# Mutating a minibinder against a Cof hydrolase

The target is a Bacillaceae Cof-subfamily hydrolase, from subfamily IIB of the haloacid dehalogenase superfamily.

Target sequence: MTFQAKAVILDMDGTMLNHVNEVSENLKNYVKILRKQGRLVFIATGRTLKEVNDAVPADLKVDGMVCANGMVIYAEGEQIIKHMLDGGLVKELVEKARKANIYYEVHSNDSPGAALQEDKGYFEEQIEEPKPDTVKEDEWRSRQAALEQDVEWKARLPWDCAIKIYFFSRDKHQISRWKQTLDQIKKQNDFSTFSSSDHNVEVMEKNISKATGMQYLLEKFSLSSQDVMMVGDSENDLPLMEIAGYAVAMKNAPSNVKEKVDEITAYSYKEDGLYRFLKEKFGE

Starting binder sequence: GEERAKEMEEKYKKYFPNVQNLSKEERKEFNLTTKAKLFVKILKKKKKKGLTREELKEFIERYKKFFGNNSFSEEEFELLIELVEYYLKQ

Here is the predicted structure of the unmutated complex.
Amino acid sequence: MTFQAKAVILDMDGTMLNHVNEVSENLKNYVKILRKQGRLVFIATGRTLKEVNDAVPADLKVDGMVCANGMVIYAEGEQIIKHMLDGGLVKELVEKARKANIYYEVHSNDSPGAALQEDKGYFEEQIEEPKPDTVKEDEWRSRQAALEQDVEWKARLPWDCAIKIYFFSRDKHQISRWKQTLDQIKKQNDFSTFSSSDHNVEVMEKNISKATGMQYLLEKFSLSSQDVMMVGDSENDLPLMEIAGYAVAMKNAPSNVKEKVDEITAYSYKEDGLYRFLKEKFGE
Amino acid sequence: GEERAKEMEEKYKKYFPNVQNLSKEERKEFNLTTKAKLFVKILKKKKKKGLTREELKEFIERYKKFFGNNSFSEEEFELLIELVEYYLKQ
Repeated sequence: MTFQAKAVILDMDGTMLNHVNEVSENLKNYVKILRKQGRLVFIATGRTLKEVNDAVPADLKVDGMVCANGMVIYAEGEQIIKHMLDGGLVKELVEKARKANIYYEVHSNDSPGAALQEDKGYFEEQIEEPKPDTVKEDEWRSRQAALEQDVEWKARLPWDCAIKIYFFSRDKHQISRWKQTLDQIKKQNDFSTFSSSDHNVEVMEKNISKATGMQYLLEKFSLSSQDVMMVGDSENDLPLMEIAGYAVAMKNAPSNVKEKVDEITAYSYKEDGLYRFLKEKFGE
Repeated sequence: GEERAKEMEEKYKKYFPNVQNLSKEERKEFNLTTKAKLFVKILKKKKKKGLTREELKEFIERYKKFFGNNSFSEEEFELLIELVEYYLKQ
């Protein structure tokens, strides 16, 4: 018997987005079919709203979104929850990062990541060629693109509007020392840290995740998590996969995620794997 | 204990869904209660019943890395356990 999903929760990077960071035309059109079938479609992503809007076609409609790993929640196109970092904490962290010449981006959700205009000089040094061997190519290119076109250079930062702070260094030992500083600050401040490489760390509000964010949507739509399918590719999807009635890992997911799910897609995100999986499961 | 957990549930009902203007302390309470409700769903999905308090602590410790940090004060962790125990009885 095929699992009867009342809702489908979709991760973005490595799941909905292909290897060129786009939603395929087939997948976009199939989301419409899912919704016509009476199924709710939710996105759960680490991306801010700005970053979602940069990647997703304007005519792709979903029933809800969990953005920035749970910091901002949307239902039916309306923001229903927005968590923000304490403005005093944001100011302290940025000031300390500046003294250490650490690359930073302050994110306020629906605007580009921001940094102080007077710091641009040392940001340029952080991404100066040649690329260090220890920095992955995609991370390096992302930081170069951020410096050249994505970061908004400001005279003053919006201290009270931040939903996350991203930190980077070309020198992994500088980031390691920065993480130790963050650990000391955590002793008197409530925040969480995430790293996707040896060269970065993000700061977000404590006790927030894709899973806690999605619980608000489930409650709003009066859904049991047992009637939900979750599709994703990374460890930050595991709490959602654990509560979902049916958990699906993308073929490109690491082994420790694949071991925890009910099904693995036959094709990767490079091969339109999410679309092909959903069409096979739910038809036309 | 149970009385403290019940007070937190009453606060949760009062706060949700209009959480935009919560104070810093109210947000901590709301977020912790939300997390407790998540763990209850995980435990029920896995059909874990009759856990001792120590077994429950072990279970929750396994998942804390997925929430982007691993630091709870001892008081905060005890409150989380009390909330989970309370909701498991509902």

All structures and outcomes here are computed predictions, not laboratory measurements.

## E76H

Q: What does E76H, in the binder's fourth helix, do?

A: It is predicted to weaken binding greatly, so the parent sequence stays. E76 forms a salt bridge with target K206, whereas the variant cannot be placed reliably. Histidine is mostly neutral, so losing the charge pair is a plausible cause.

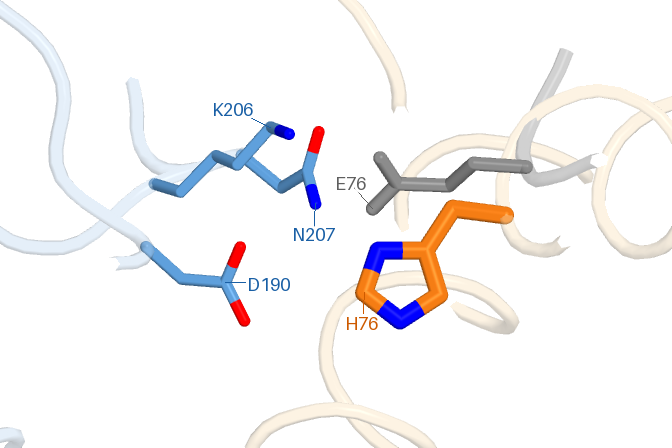
E76H, with the old side chain gray, the new one orange, and target D190, K206 and N207 blue. Only one of the repeated predictions is pictured each time, with dashes for its possible hydrogen bonds; some don't hold up in repeat predictions, and the text doesn't count them.

## F66L/E76R

Q: How does F66L/E76R, in helices 3 and 4, fare?

A: It ranks far lower and is discarded. Binder F66 rests against target E235, L238 and P239, but the variant has no dependable bound structure. Arginine may repel target K206, though the smaller leucine could also contribute.

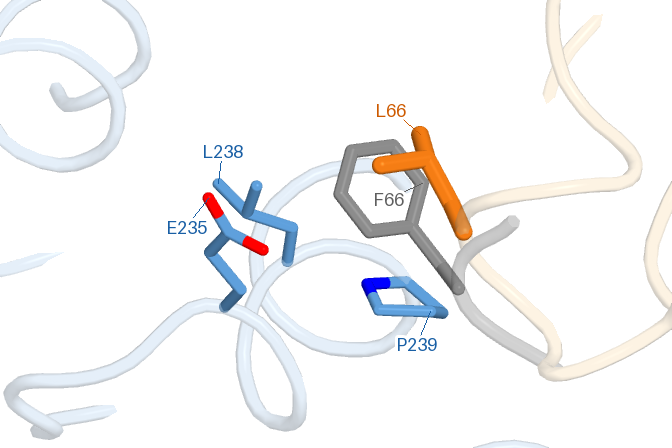
F66L beside target E235, L238 and P239.

## Q20L/K37R

Q: What follows from Q20L/K37R, in the first loop and helix 2?

A: The pair is predicted to impair binding and is dropped. Q20 hydrogen-bonds to the backbone of target I80 and K82, which leucine's side chain cannot do; it meets target M84 instead. R37 gains a salt bridge to target E219, while binder Y12 loses its hydrogen bond there. The losses may outweigh the gains.

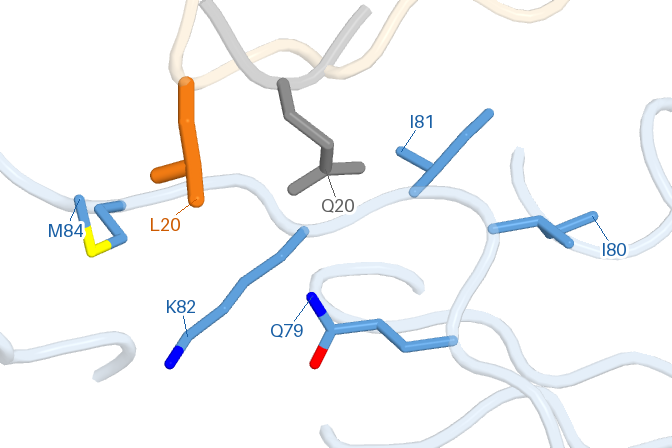
Q20L near target I80, I81, K82 and M84.

## R27S/N31T/K46M

Q: What happens when helix 2 carries R27S/N31T/K46M?

A: Predicted binding weakens sharply, and the parent sequence stands. Originally, R27 bonds to target H83 and E205, N31 to target E205, and K46 pairs with target E242. Removing positive charges that face glutamates probably hurts, but the variant's placement is uncertain and no mutation can be singled out.

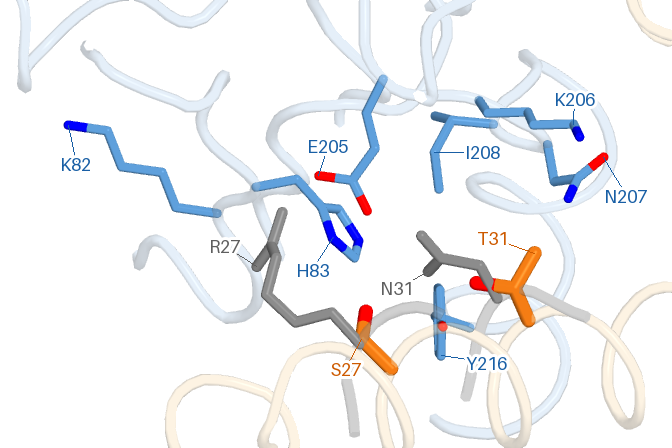
R27S and N31T near target H83 and E205.

## T34Y

Q: What is the effect of T34Y, midway along helix 2?

A: It ranks far lower and is set aside. Tyrosine still lies against target T212 and Y216 but lacks T34's hydrogen bonds to target Q215 and Y216. Farther away, binder F66 leaves target E235, and binder G68 loses its bond to target T193. The bulky ring may push the binder out of position.

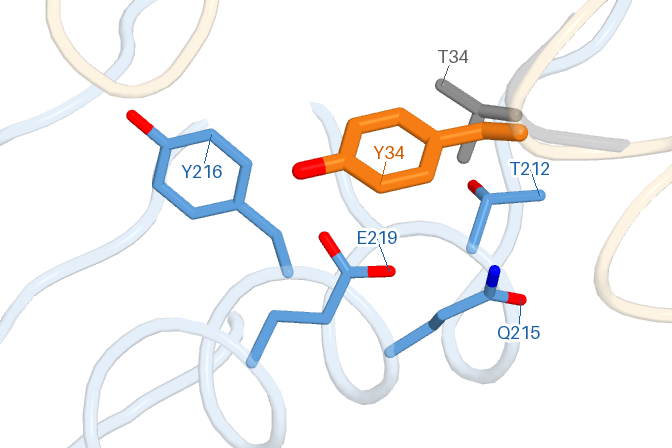
T34Y among target T212, Q215, Y216 and E219.

## G68V

Q: How does G68V, in the loop after helix 3, compare?

A: It is predicted to weaken binding and is not kept. Glycine's backbone hydrogen bond to the backbone of target T193 disappears, and valine only grazes target S192, I208 and S209. Binder F66 also loses target E235. This close approach probably depends on glycine's small size or flexibility.

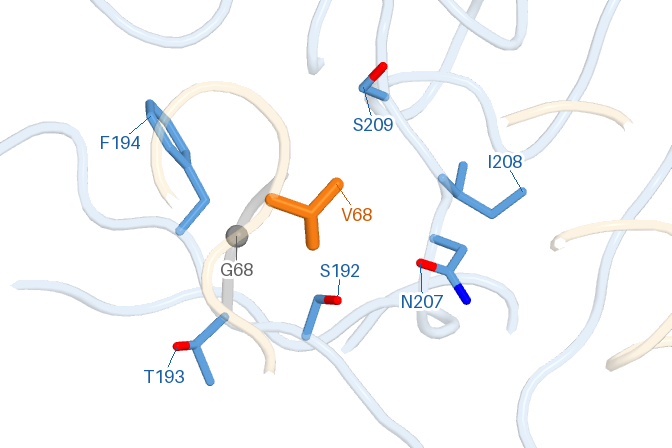
G68V near target S192, T193, I208 and S209.

## N70P

Q: What does N70P do in the same loop?

A: It is predicted to strengthen binding and enters the parent sequence. N70 has no lasting partner, whereas proline sits against target K206. Binder P17 also gains a backbone hydrogen bond to target Y216. Proline may stiffen the loop while offering a nonpolar surface to the lysine's carbon chain.

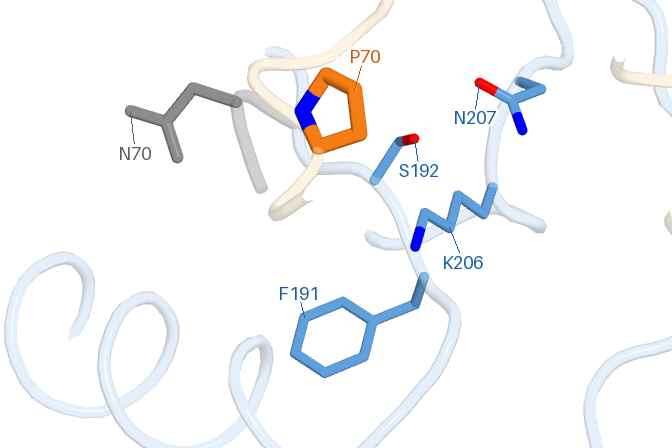
N70P near target K206 and N207, with the old binder laid onto the new pose.

## Y12F/F16L/N31F

Q: Where does Y12F/F16L/N31F, spanning helices 1 and 2, rank?

A: It ranks lower and is dropped. Without its hydroxyl, residue 12 loses target E219, while L16 keeps only target Y216. F31 trades a hydrogen bond to target E205 for contact with target H83, I208 and T212. Binder K24's salt bridge to target D86 also goes. The added packing apparently cannot repay the lost polar bonds.

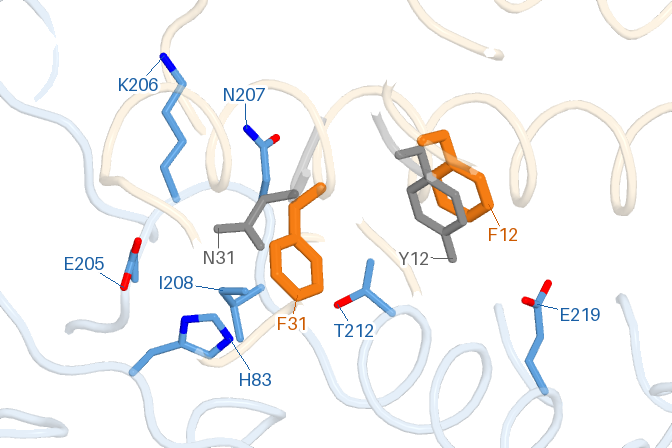
Y12F and N31F with target H83, E205, I208 and E219.

## L38V/K65Q

Q: What comes of L38V/K65Q, in helices 2 and 3?

A: The pair is predicted to improve binding and is carried forward. Valine keeps target A211 and exchanges target I243 for T212, while binder T34 and K37 settle against target Q215. Residue 65 only skims target F194 either way. The shorter valine may seat helix 2 better, although neither mutation is tested alone.

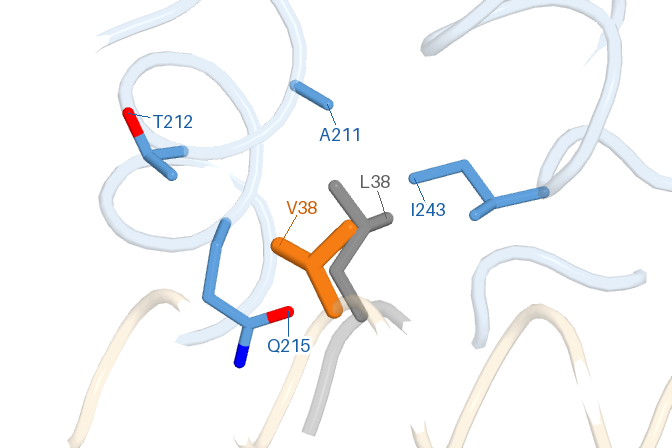
L38V among target A211, T212, Q215 and I243.

## P17D/T34L/K35Q

Q: How does P17D/T34L/K35Q, in the first loop and helix 2, fare?

A: It ranks higher and becomes the parent sequence. Where proline made only glancing contact, D17 forms a salt bridge with target K220. L34 gives up threonine's hydrogen bond but still covers target T212, Q215 and Y216. Q35 loses a hydrogen bond to target N207, stays beside it and reaches target T212. Elsewhere, binder F16 and R27 gain hydrogen bonds, while N31 loses its own. The new charge pair and a nonpolar fit may both help, but their shares are unknown.

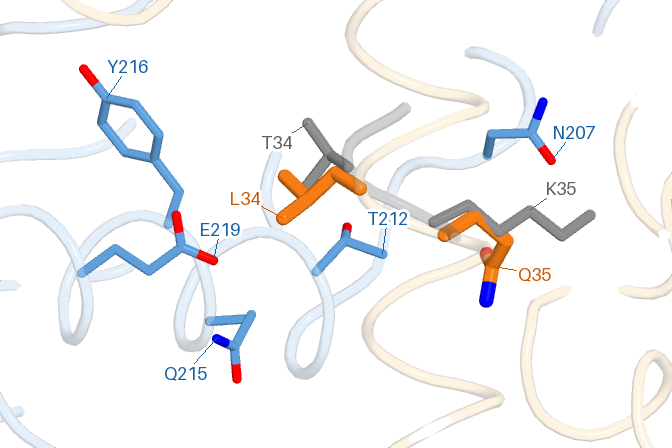
T34L and K35Q near target N207, T212, Q215 and Y216.

## K28R/L34F

Q: What does K28R/L34F do to helix 2's fit?

A: It is predicted to impair binding, so the parent sequence remains. R28 preserves the salt bridge to target D190. F34 shifts from target T212 toward E219, and binder K37 loses its salt bridge to that glutamate. Taken with T34Y, this suggests that a ring is too large here, though K28R may contribute.

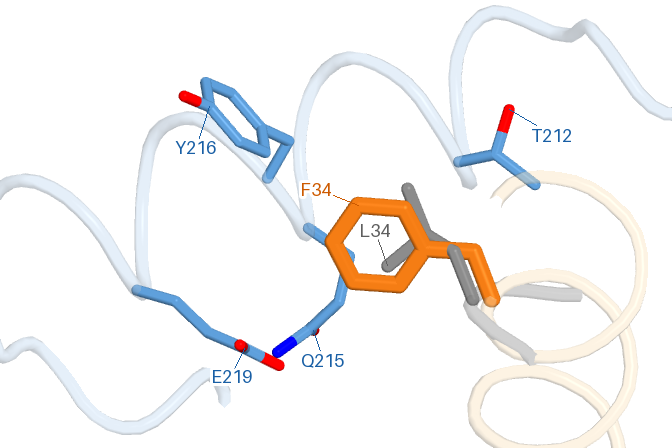
L34F among target T212, Q215, Y216 and E219.

## N31D

Q: What happens when N31D adds a negative charge to helix 2?

A: The rank is about unchanged, and N31 is retained. Aspartate keeps the contact with target I208 but sits near the negative target E205, and binder D17 loses its salt bridge to target K220. The contacts do not explain why this is tolerated.

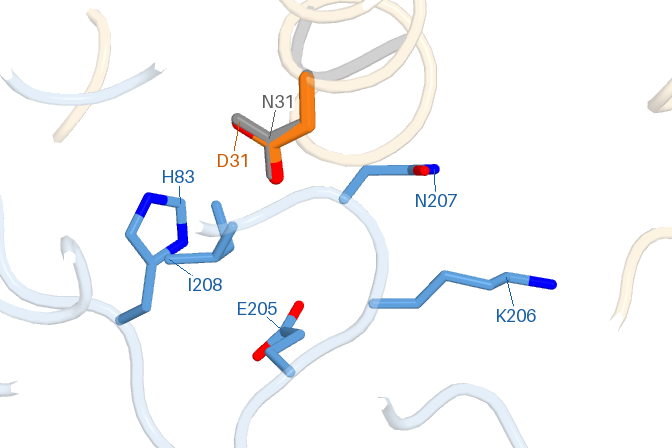
N31D near target E205 and I208.

## Q20N/F66Y

Q: How does Q20N/F66Y, in the first loop and helix 3, compare?

A: Predicted binding is similar, and neither mutation is adopted. N20 keeps the hydrogen bond to target K82's backbone, adds another to target I80 and touches target I81. Y66 covers target L238 and P239 as phenylalanine does. Both swaps seem to preserve the relevant chemistry.

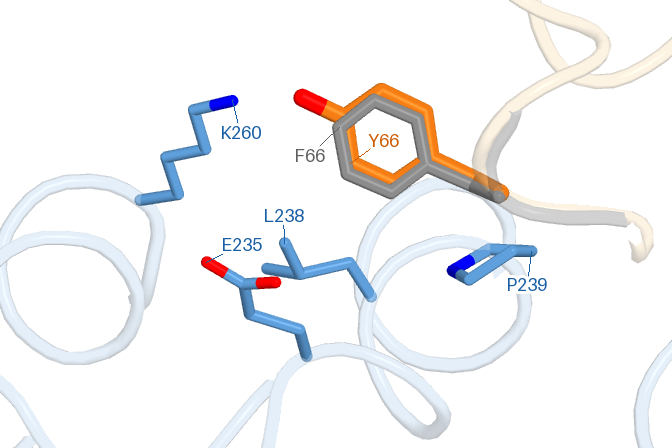
F66Y beside target L238 and P239.

## E9D/Q20N/F72Y

Q: What follows from E9D/Q20N/F72Y, in helix 1 and two loops?

A: It ranks about level with the parent sequence, which stays. Residue 9 has no regular partner in either form, and N20 again bonds to the target backbone. Y72 remains against target K206 and adds a hydrogen bond to target N207, while binder K41 loses target Q215. Extra hydrogen bonds need not raise the rank.

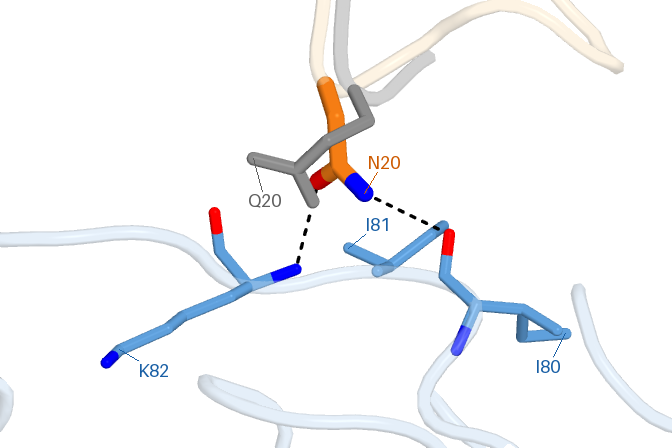
Q20N beside target I80, I81 and K82.

## F66Y

Q: What does F66Y do alone in helix 3?

A: Predicted binding is essentially unchanged, so F66 stays. Either ring lies over target L238 and P239, suggesting that the hydroxyl adds little.

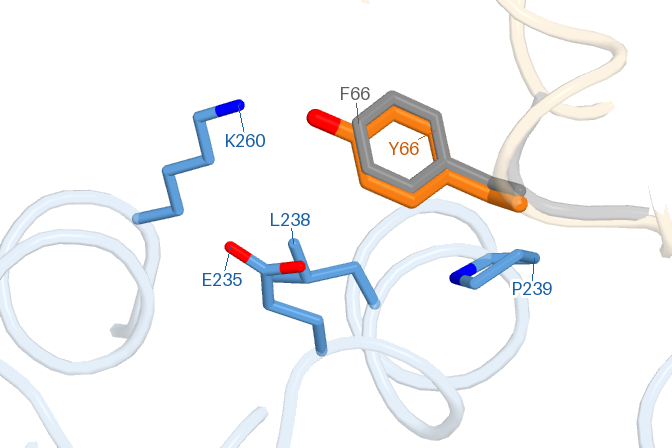
F66Y with target E235, L238, P239 and K260.

## Q20N/K41L/S71V

Q: Where does Q20N/K41L/S71V, in helix 2 and two loops, rank?

A: It ranks about the same and is not taken up. N20 repeats its bonds to the target backbone, and L41 touches target Q215 and I243 as lysine does. V71 keeps serine's contact with target K186 and its hydrogen bond to target K206, presumably because that bond uses the binder's backbone.

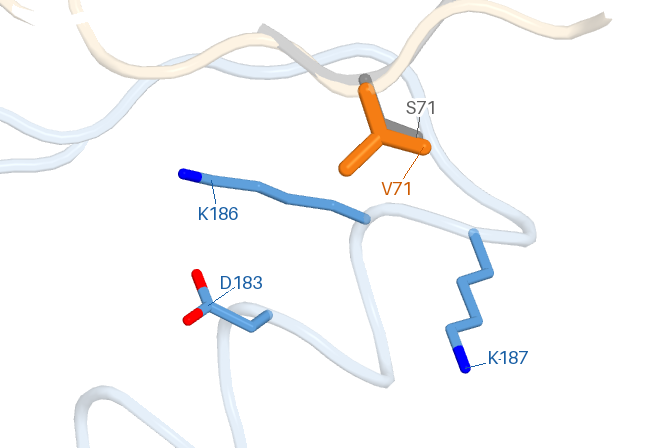
S71V near target D183, K186 and K187.

## The final design

The best design carries P17D/T34L/K35Q/L38V/K65Q/N70P. It ranks far higher than the start, and its interface is confidently predicted.

Final binder sequence: GEERAKEMEEKYKKYFDNVQNLSKEERKEFNLTLQAKVFVKILKKKKKKGLTREELKEFIERYKQFFGNPSFSEEEFELLIELVEYYLKQ

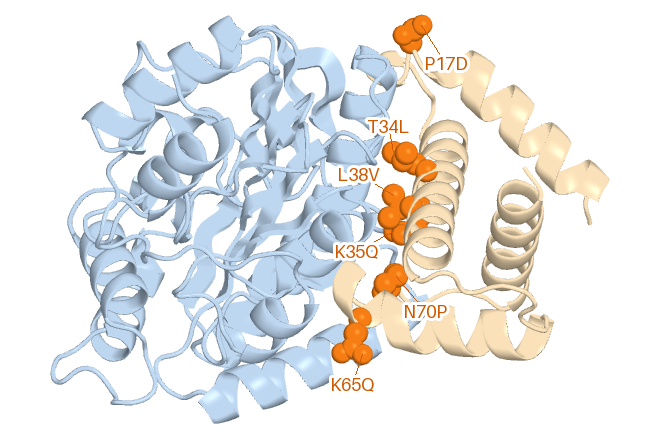
The final complex, with the target pale blue, the binder pale orange and the mutated side chains as orange spheres.

## What this target wants from a binder

The predictions favor modest aliphatic side chains where helix 2 crosses target A211, T212, Q215 and Y216: leucine at binder position 34 and valine at 38, though each arrives with other mutations.

Around that center, they favor complementary charges. The clearest case is binder E76 with target K206. Support from combined mutations also points to binder D17 facing target K220, R27 facing target H83, and K46 facing target E242. An amide at binder position 20, glutamine or asparagine, suits the backbone of target K82.

In the binder's loop after helix 3, the predictions favor glycine at 68 and proline at 70. Nearby, either phenylalanine or tyrosine at 66 suits target L238 and P239.

They disfavor aromatic rings at binder position 34, valine at 68 and loss of the acid at 76. Variants that strip polar partners from positions 12, 20, 27, 31 or 46 also rank lower, although those effects are not isolated.